Side-chain swaps in a minibinder against an Actinomadura MmcQ/YjbR family DNA-binding protein

Target sequence: MSREMVVLSRQQPDLAVLPELVASASGTDLKVGGPYVFDAQDRLLLHVREPVLVTVPGEVQRLLGLPIEEPVWWVELHAATDPAEAERIARHCADAFAAQHDGTVWSESGK

Starting minibinder sequence (68 residues): QDIRSLLRKAVIAFYSGDSEGGREAFSELLKEFSEDEIKDFIASMFDLSDSEAEALFQKLMDKFAEAQ

Backbone model:
């Protein structure tokens, strides 16, 4: 079970920065392997999916209800619902990706 | 070592460029568990669909082959 967030940005996000973002969000006790973030109990907290360039006009508005002009990079972040800290870490990472790449965060929080 | 710890070790090692560590952890997985068992556990541990779990398993197999 996971919570979804989407970062929509005009520049391609650099996933190589993920370890730095995670360390800044929760200190140094989380483990990062590529797009995957684990806690000290080996629970998966966060999965950052491969960035996709969306080029079809109106597709983001159709899928998310956001009036964003394509082309735009689409990066999904899937946060575990347990532990609750996972969503906070995912939010931190999504906000940082958006800030670094002139983007916006959409989340399904409240669903 | 349990399957969760071995999978985490293999993923972290391979993605961080520790080919020897990844090879050792993944080799132990293949010794102890069938490919179907590993894929099923990837799907549950990583909260992935069956097709996504297959893709990750194949990526780990590819990295394991490169580390041999």
């Amino acid at each position: 079970m996971s919570r979804e967030m989407v970062v929509l940005s005009r520049q391609q996000p650099d996933l190589a920065v993920l370890p730095e973002l995670v360390a800044s969000a929760s200190g140094t006790d989380l483990k990062v392997g590529g797009p995957y973030v684990f806690d000290a109990q080996d629970r998966l907290l966060l999965h950052v999916r491969e960035p996709v360039l969306v080029t079809v006009p109106g597709e983001v508005q159709r899928l998310l209800g956001l009036p964003i002009e394509e082309p735009v990079w689409w990066v999904e972040l899937h946060a575990a619902t347990d532990p609750a800290e996972a969503e906070r870490i995912a939010r931190h990472c999504a906000d940082a990706f958006a800030a670094q790449h002139d983007g916006t965060v959409w989340s399904e929080s409240g669903k | 070592q349990d399957i969760r710890s071995l999978l985490r070790k293999a993923v972290i090692a391979f993605y961080s460029g520790d080919s020897e560590g990844g090879r050792e952890a993944f080799s132990e997985l293949l010794k102890e568990f069938s490919e179907d068992e590993i894929k099923d556990f990837i799907a549950s541990m990583f909260d992935l669909s069956d097709s996504e779990a297959e893709a990750l398993f194949q990526k780990l197999m590819d990295k394991f082959a490169e580390a041999q």

The site on the target, an MmcQ/YjbR family DNA-binding protein from Actinomadura, was made up of strands and adjoining loops. The strands presented the aromatic Tyr36 and Phe38, along with Lys31, Val32, Gly33, His47 and His78. The loops supplied Met1, Ser2, Gly34, Pro35, Gln41 to Leu44, and Arg49. All structures and binding outcomes described here were computed, and none was measured.

In the starting binder, helix 1 laid Arg4, Arg8, Val11, Ile12 and Tyr15 along the target segment from Lys31 to Asp42. Binder Phe46 (helix 3) and Leu56 (helix 4) rested against target Tyr36, binder Asp47 hydrogen-bonded to the target's N-terminal backbone, and binder Glu52 paired with target Arg49. Each design was made from, and compared with, the best binder so far, termed the working design. All swaps were in the binder.

Design 1 combined p.Arg8Trp and p.Val11Gln in helix 1 with p.Leu48Gln in the loop after helix 3, and predicted binding was reduced. The variant could not be placed reliably on the target. It gave up the salt bridge from Arg8 to target Asp42 and put a polar amide where Val11 had met target Tyr36 and Phe38, either of which may have been costly.

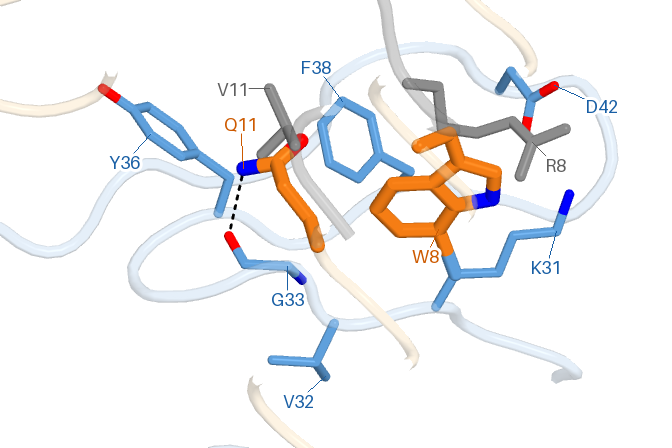
Swaps p.Arg8Trp and p.Val11Gln near target Lys31, Tyr36, Phe38 and Asp42, with old side chains in gray, new ones in orange and target residues in blue. In every panel, a dashed line is a polar contact in that particular model; the text counts only contacts that most of the models share.

Design 2, carrying p.Arg4Asp and p.Leu48Tyr, was less likely to bind, by the model. Arg4 had lain against target Asp42, so an aspartate there may have brought like charges together. Leu48 had only grazed target His47 and Arg49, and without a dependable pose the fit of the larger tyrosine could not be judged.

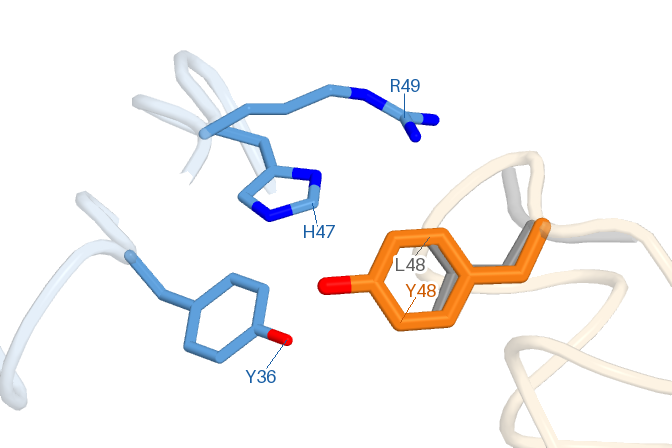
Swap p.Leu48Tyr, overlaid on the earlier pose, with target Tyr36, His47 and Arg49.

In design 3, p.Tyr15Asn and p.Leu56Ile were predicted to destabilize the complex. No clear binding mode emerged. The ring of Tyr15 had covered target Gly33 to Tyr36, where glycines leave the backbone accessible, and a small polar asparagine probably could not do the same. The branching of isoleucine may also have altered how position 56 met target Tyr36.

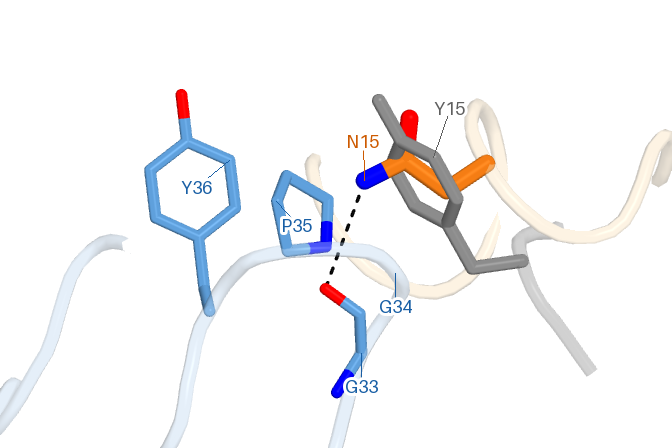
Swap p.Tyr15Asn with target Gly33, Gly34, Pro35 and Tyr36.

Design 4 introduced p.Arg8Phe, p.Val11Thr and p.Ile12Val, and the modelled interaction became weaker. All the original side chains had touched target Phe38. Added bulk at position 8, a hydroxyl at 11 and a shorter chain at 12 plausibly disturbed the fit around that ring, although the new geometry was uncertain.

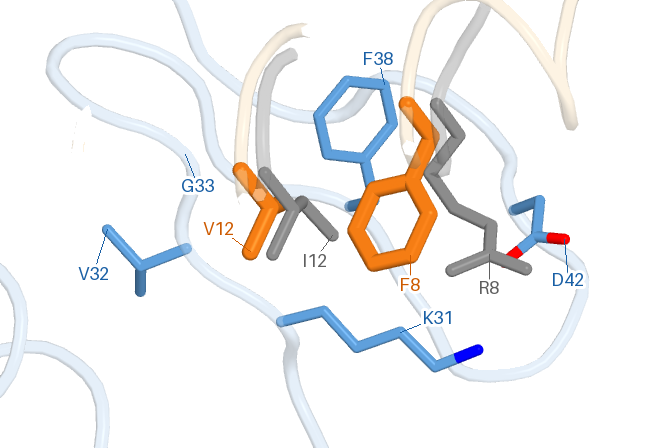
Swaps p.Arg8Phe and p.Ile12Val near target Lys31, Phe38 and Asp42.

The swaps in design 5, p.Arg8Asn, p.Phe46Met and p.Glu52Lys, were expected to reduce affinity. The model did not settle on a pose. The salt bridges to target Asp42 and Arg49 lost their binder partners, and Lys52 in helix 4 could have repelled Arg49. A flexible methionine also replaced the ring that had contacted target Tyr36 and Leu44.

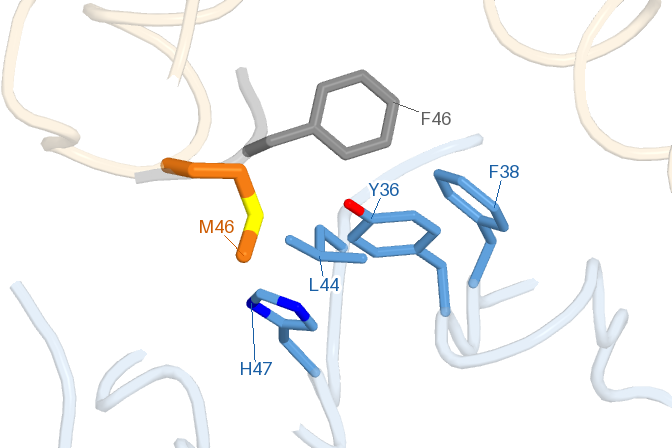
Swap p.Phe46Met, overlaid on the earlier pose, with target Tyr36, Phe38, Leu44 and His47.

With p.Arg4Trp and p.Leu56Ser, design 6 showed reduced predicted binding, and the starting sequence remained the working design. Its contacts could not be assigned with confidence. Tryptophan removed a positive charge beside target Asp42, while serine presumably offered target Tyr36 less nonpolar surface than leucine had.

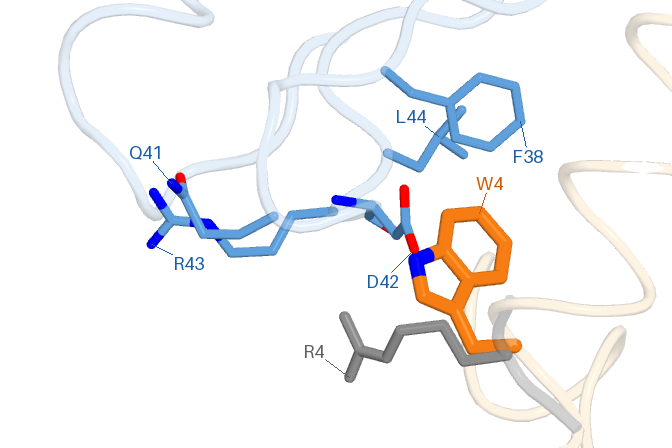
Swap p.Arg4Trp, overlaid on the earlier pose, with target Phe38 and Gln41 to Leu44.

Design 7 paired p.Arg8Val with p.Tyr15Phe and was predicted to stabilize the complex greatly, becoming the working design. Val8 stayed against target Phe38 and Asp42. It lost the arginine's salt bridge but also removed a positive charge from beside target Lys31. Phe15 still covered target Gly33 to Pro35, though no longer Tyr36, and binder Arg4 gained a hydrogen bond to the backbone of target Asp42. Relief of repulsion by a compact nonpolar residue was a plausible explanation, but neither swap was tested alone.

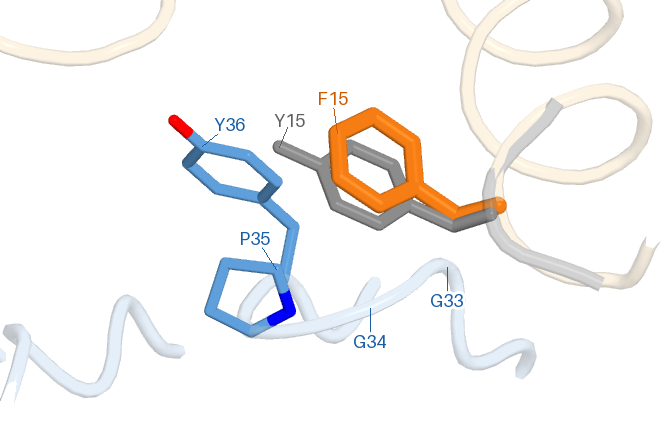
Swap p.Tyr15Phe with target Gly33 to Tyr36.

In design 8, p.Val8Gly and p.Phe46Ile made the modelled interaction much weaker. Gly8 scarcely reached target Phe38 and lost Asp42. Ile46 kept target Leu44 but exchanged Tyr36 and Phe38 for target Leu46, Ala79 and Ala80, while the hydrogen bond from binder Arg4 moved to the backbone of target Gln41. Both swaps thus withdrew cover from target Phe38, and glycine may also have loosened helix 1.

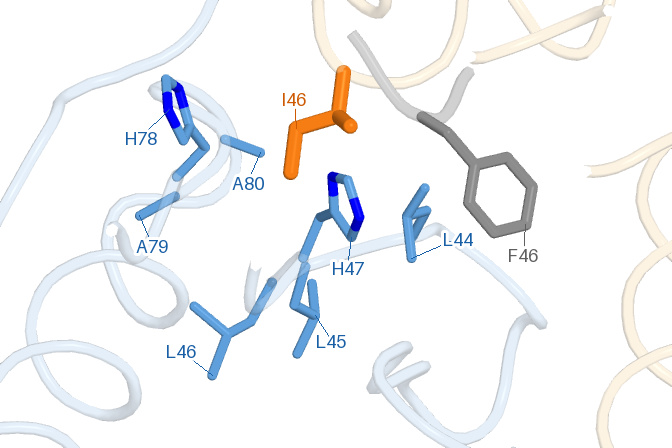
Swap p.Phe46Ile, with the old binder overlaid on the new pose, near target Leu44 to His47 and His78 to Ala80.

Design 9, with p.Val8Phe and p.Leu48Ala, was far less likely to bind, by the model, and yielded no trustworthy pose. Leu48 had made only marginal contact, so crowding by a ring where Val8 had fitted against target Phe38 and Asp42 seemed the likelier cause. An effect of alanine on the binder loop could not be excluded.

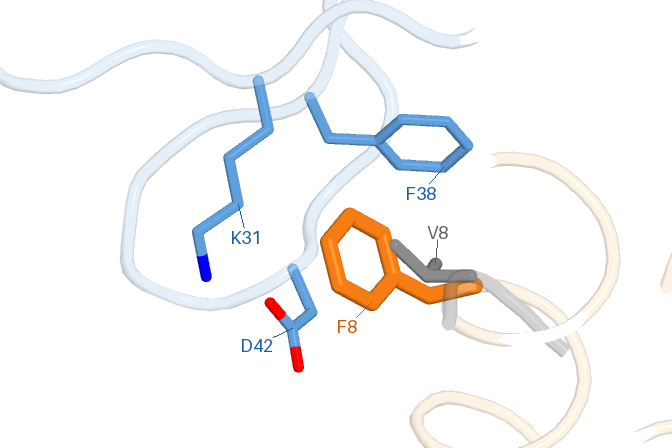
Swap p.Val8Phe with target Lys31, Phe38 and Asp42.

Design 10 combined p.Ser16Asn in helix 1 with the loop swaps p.Asp47Phe and p.Leu48Glu. Predicted binding was improved, and this became the working design. The replaced residues had only brushed the target in design 7. The longer Asn16 now hydrogen-bonded to the backbone of target Val32, and Phe47 lay against target Ser2, Leu44 and Ala80, whereas Glu48 only skimmed target Tyr36 and His47. Binder Phe15 also reached target Tyr36. Any of these additions could have contributed.

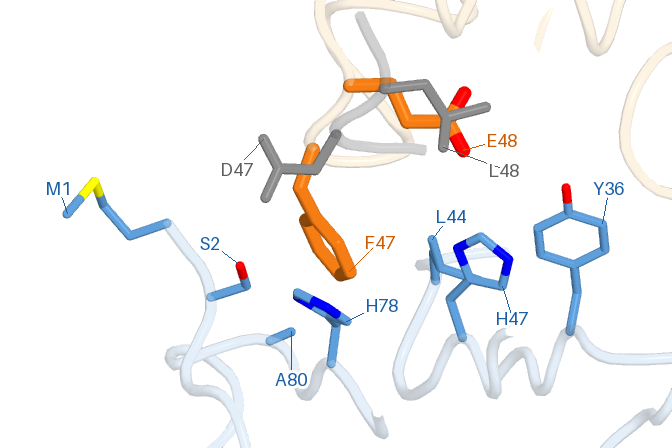
Swaps p.Asp47Phe and p.Leu48Glu near target Ser2, Tyr36, Leu44, His47 and Ala80.

Design 11 carried p.Arg23Gln, p.Phe46Leu and p.Glu66Lys, which left predicted binding essentially unchanged and were not kept. Positions 23 (helix 2) and 66 (helix 4) had no persistent target contact before or after. Leu46 retained target Tyr36 but lost Phe38 and Leu44, while binder Phe47 picked up target His78. A ring at position 46 therefore appeared dispensable in this background.

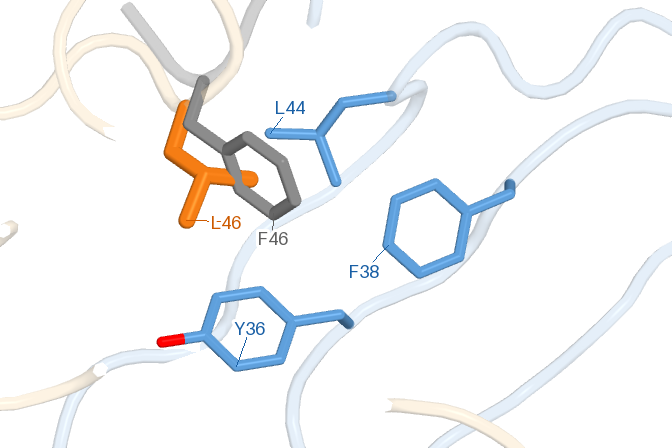
Swap p.Phe46Leu with target Tyr36, Phe38 and Leu44.

In design 12, p.Phe47Met and p.Glu48Tyr were expected to leave affinity about the same, and the working design stood. Met47 held none of the phenylalanine's contacts, and binder Leu56 parted from target Tyr36. Tyr48, however, hydrogen-bonded to target Tyr36 and leaned on target His47, so gains and losses may have cancelled.

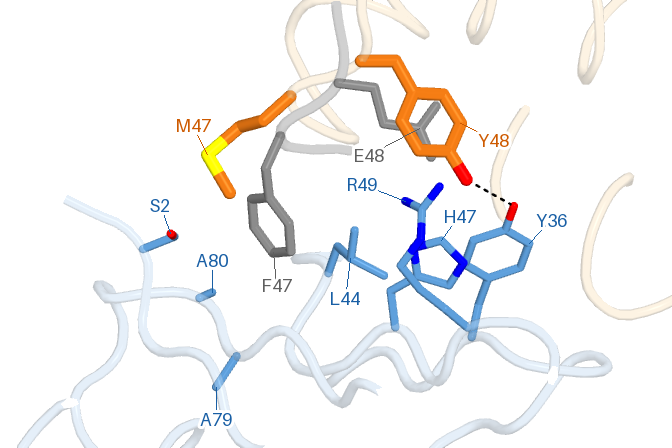
Swaps p.Phe47Met and p.Glu48Tyr near target Ser2, Tyr36, Leu44, His47 and Ala80.

Design 13, comprising p.Phe15Tyr, p.Met45Glu and p.Phe46Ile, was about as likely to bind, by the model, and was not adopted. Tyr15 covered the same target stretch as Phe15, suggesting that the hydroxyl mattered little here. In helix 3, Glu45 lost the methionine's contact with target Phe38, and Ile46 kept only target Leu44. In possible compensation, binder Ile12 reached target Val32, and binder Phe47 shifted from target Ser2 and Ala80 to Tyr36 and His47.

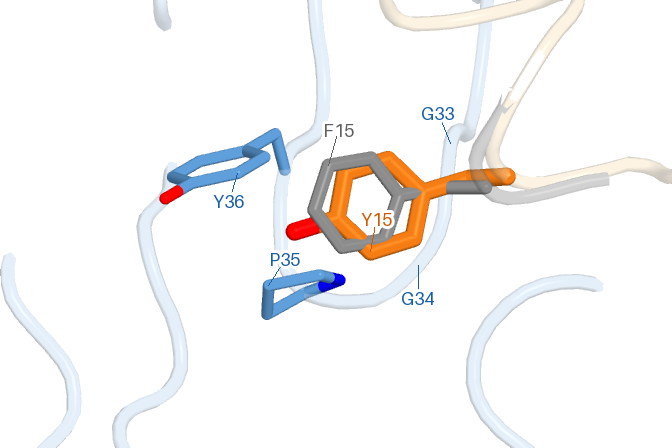
Swap p.Phe15Tyr with target Gly33 to Tyr36.

With p.Ser5Thr and p.Glu52Asp in design 14, the modelled interaction held steady, and neither swap was retained. Position 5 in helix 1 stayed at the fringe of target Asp42, and the shorter Asp52 preserved the salt bridge to target Arg49, suggesting that charge mattered more than length. New contacts elsewhere, including a hydrogen bond from binder Glu48 to target His47, brought no evident benefit.

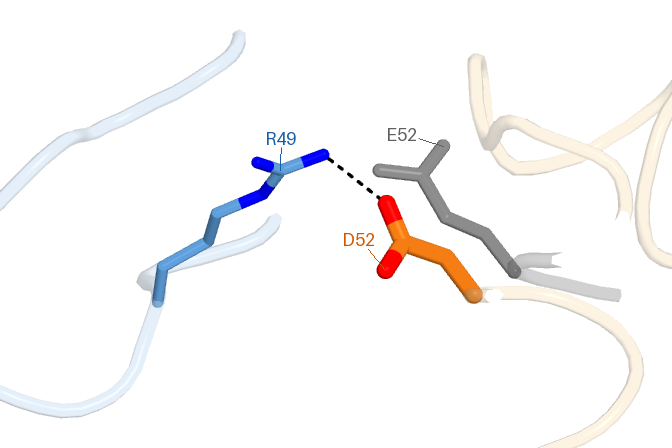
Swap p.Glu52Asp with target Arg49.

Design 15 introduced p.Met45Gln and p.Phe47Met and was predicted neither to stabilize nor to destabilize the complex, leaving design 10 in place. Gln45 lost target Phe38, and Met47 traded target Ser2, Leu44 and Ala80 for Tyr36, which binder Phe46 released. The contacts did not explain why these losses were tolerated.

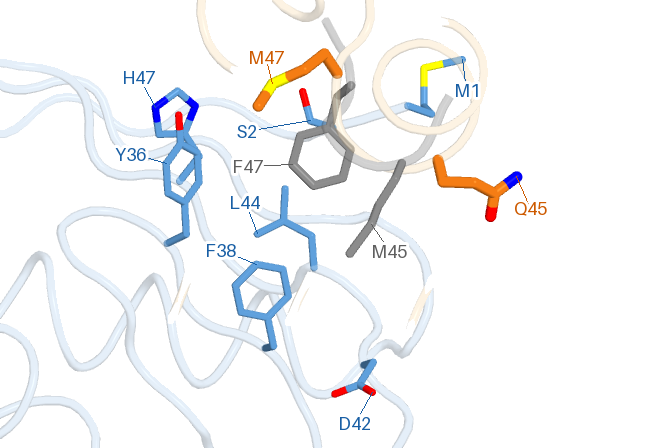
Swaps p.Phe47Met and p.Met45Gln near target Ser2, Tyr36, Phe38 and Leu44.

In design 16, p.Phe46Leu and p.Phe47Asp were expected to enhance affinity, and both were carried forward. Leu46 kept target Tyr36 while giving up Phe38 and Leu44. In place of the phenylalanine's packing, the restored Asp47 hydrogen-bonded to the backbone of target Met1 and Ser2, a role well suited to a carboxylate. Binder Ile12 reached target Val32, and binder Glu48 hydrogen-bonded to target His47. Because Leu46 had accompanied no gain in design 11, the benefit probably involved Asp47, perhaps helped by its smaller neighbor, since the same aspartate had hardly engaged the target in design 7.

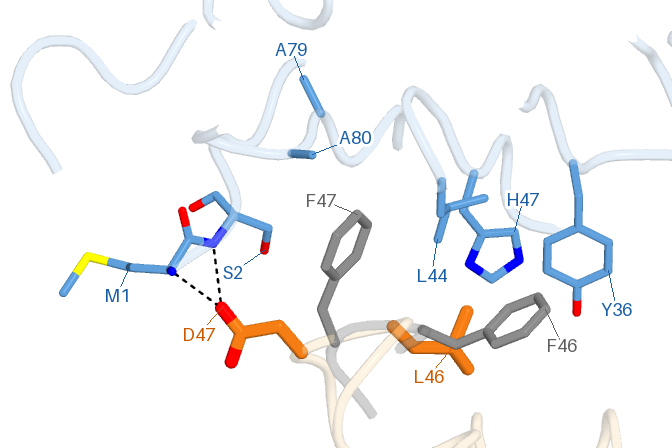
Swaps p.Phe47Asp and p.Phe46Leu near target Met1, Ser2, Tyr36, Leu44 and His47.

Design 16 was the best overall, with predicted binding greatly improved over the start. It differed from the starting binder by p.Arg8Val, p.Tyr15Phe, p.Ser16Asn, p.Phe46Leu and p.Leu48Glu.

Final sequence: QDIRSLLVKAVIAFFNGDSEGGREAFSELLKEFSEDEIKDFIASMLDESDSEAEALFQKLMDKFAEAQ

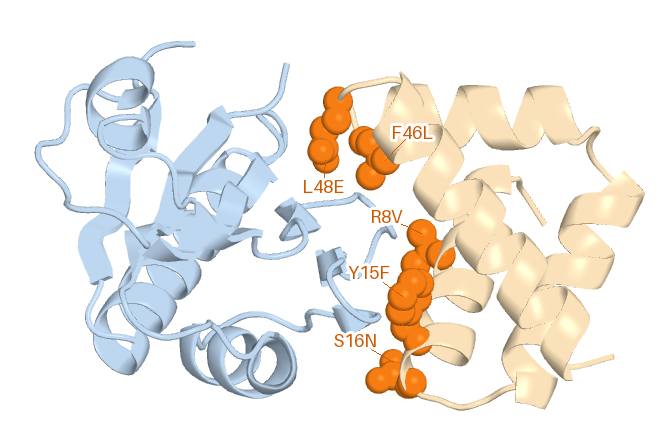
The final complex, with the target in pale blue, the binder in pale orange and side chains that differ from the start as orange spheres.

Overall, the predictions favored nonpolar cover for the target's aromatic residues, with binder Val8, Val11, Ile12 and Met45 around target Phe38, and binder Leu46 and Leu56 against target Tyr36. They favored a compact hydrophobic side chain at position 8 and an aromatic ring at 15 to lie over target Gly33 to Tyr36. Around this core, the preferred polar residues engaged the target backbone: binder Arg4 at Asp42, Asn16 at Val32, and Asp47 at Met1 and Ser2. Acidic residues at binder positions 48 and 52 suited target Arg49, with which both formed salt bridges in the final model. Binder positions 45 to 48 accepted several alternatives, depending on their neighbors.

The predictions disfavored designs with glycine, asparagine or a large ring at binder position 8, polar residues at 11 or 56, no ring at 15, a replacement for Arg4, or a positive charge at 52. Each of these was tested alongside other swaps, so its individual cost remained an inference.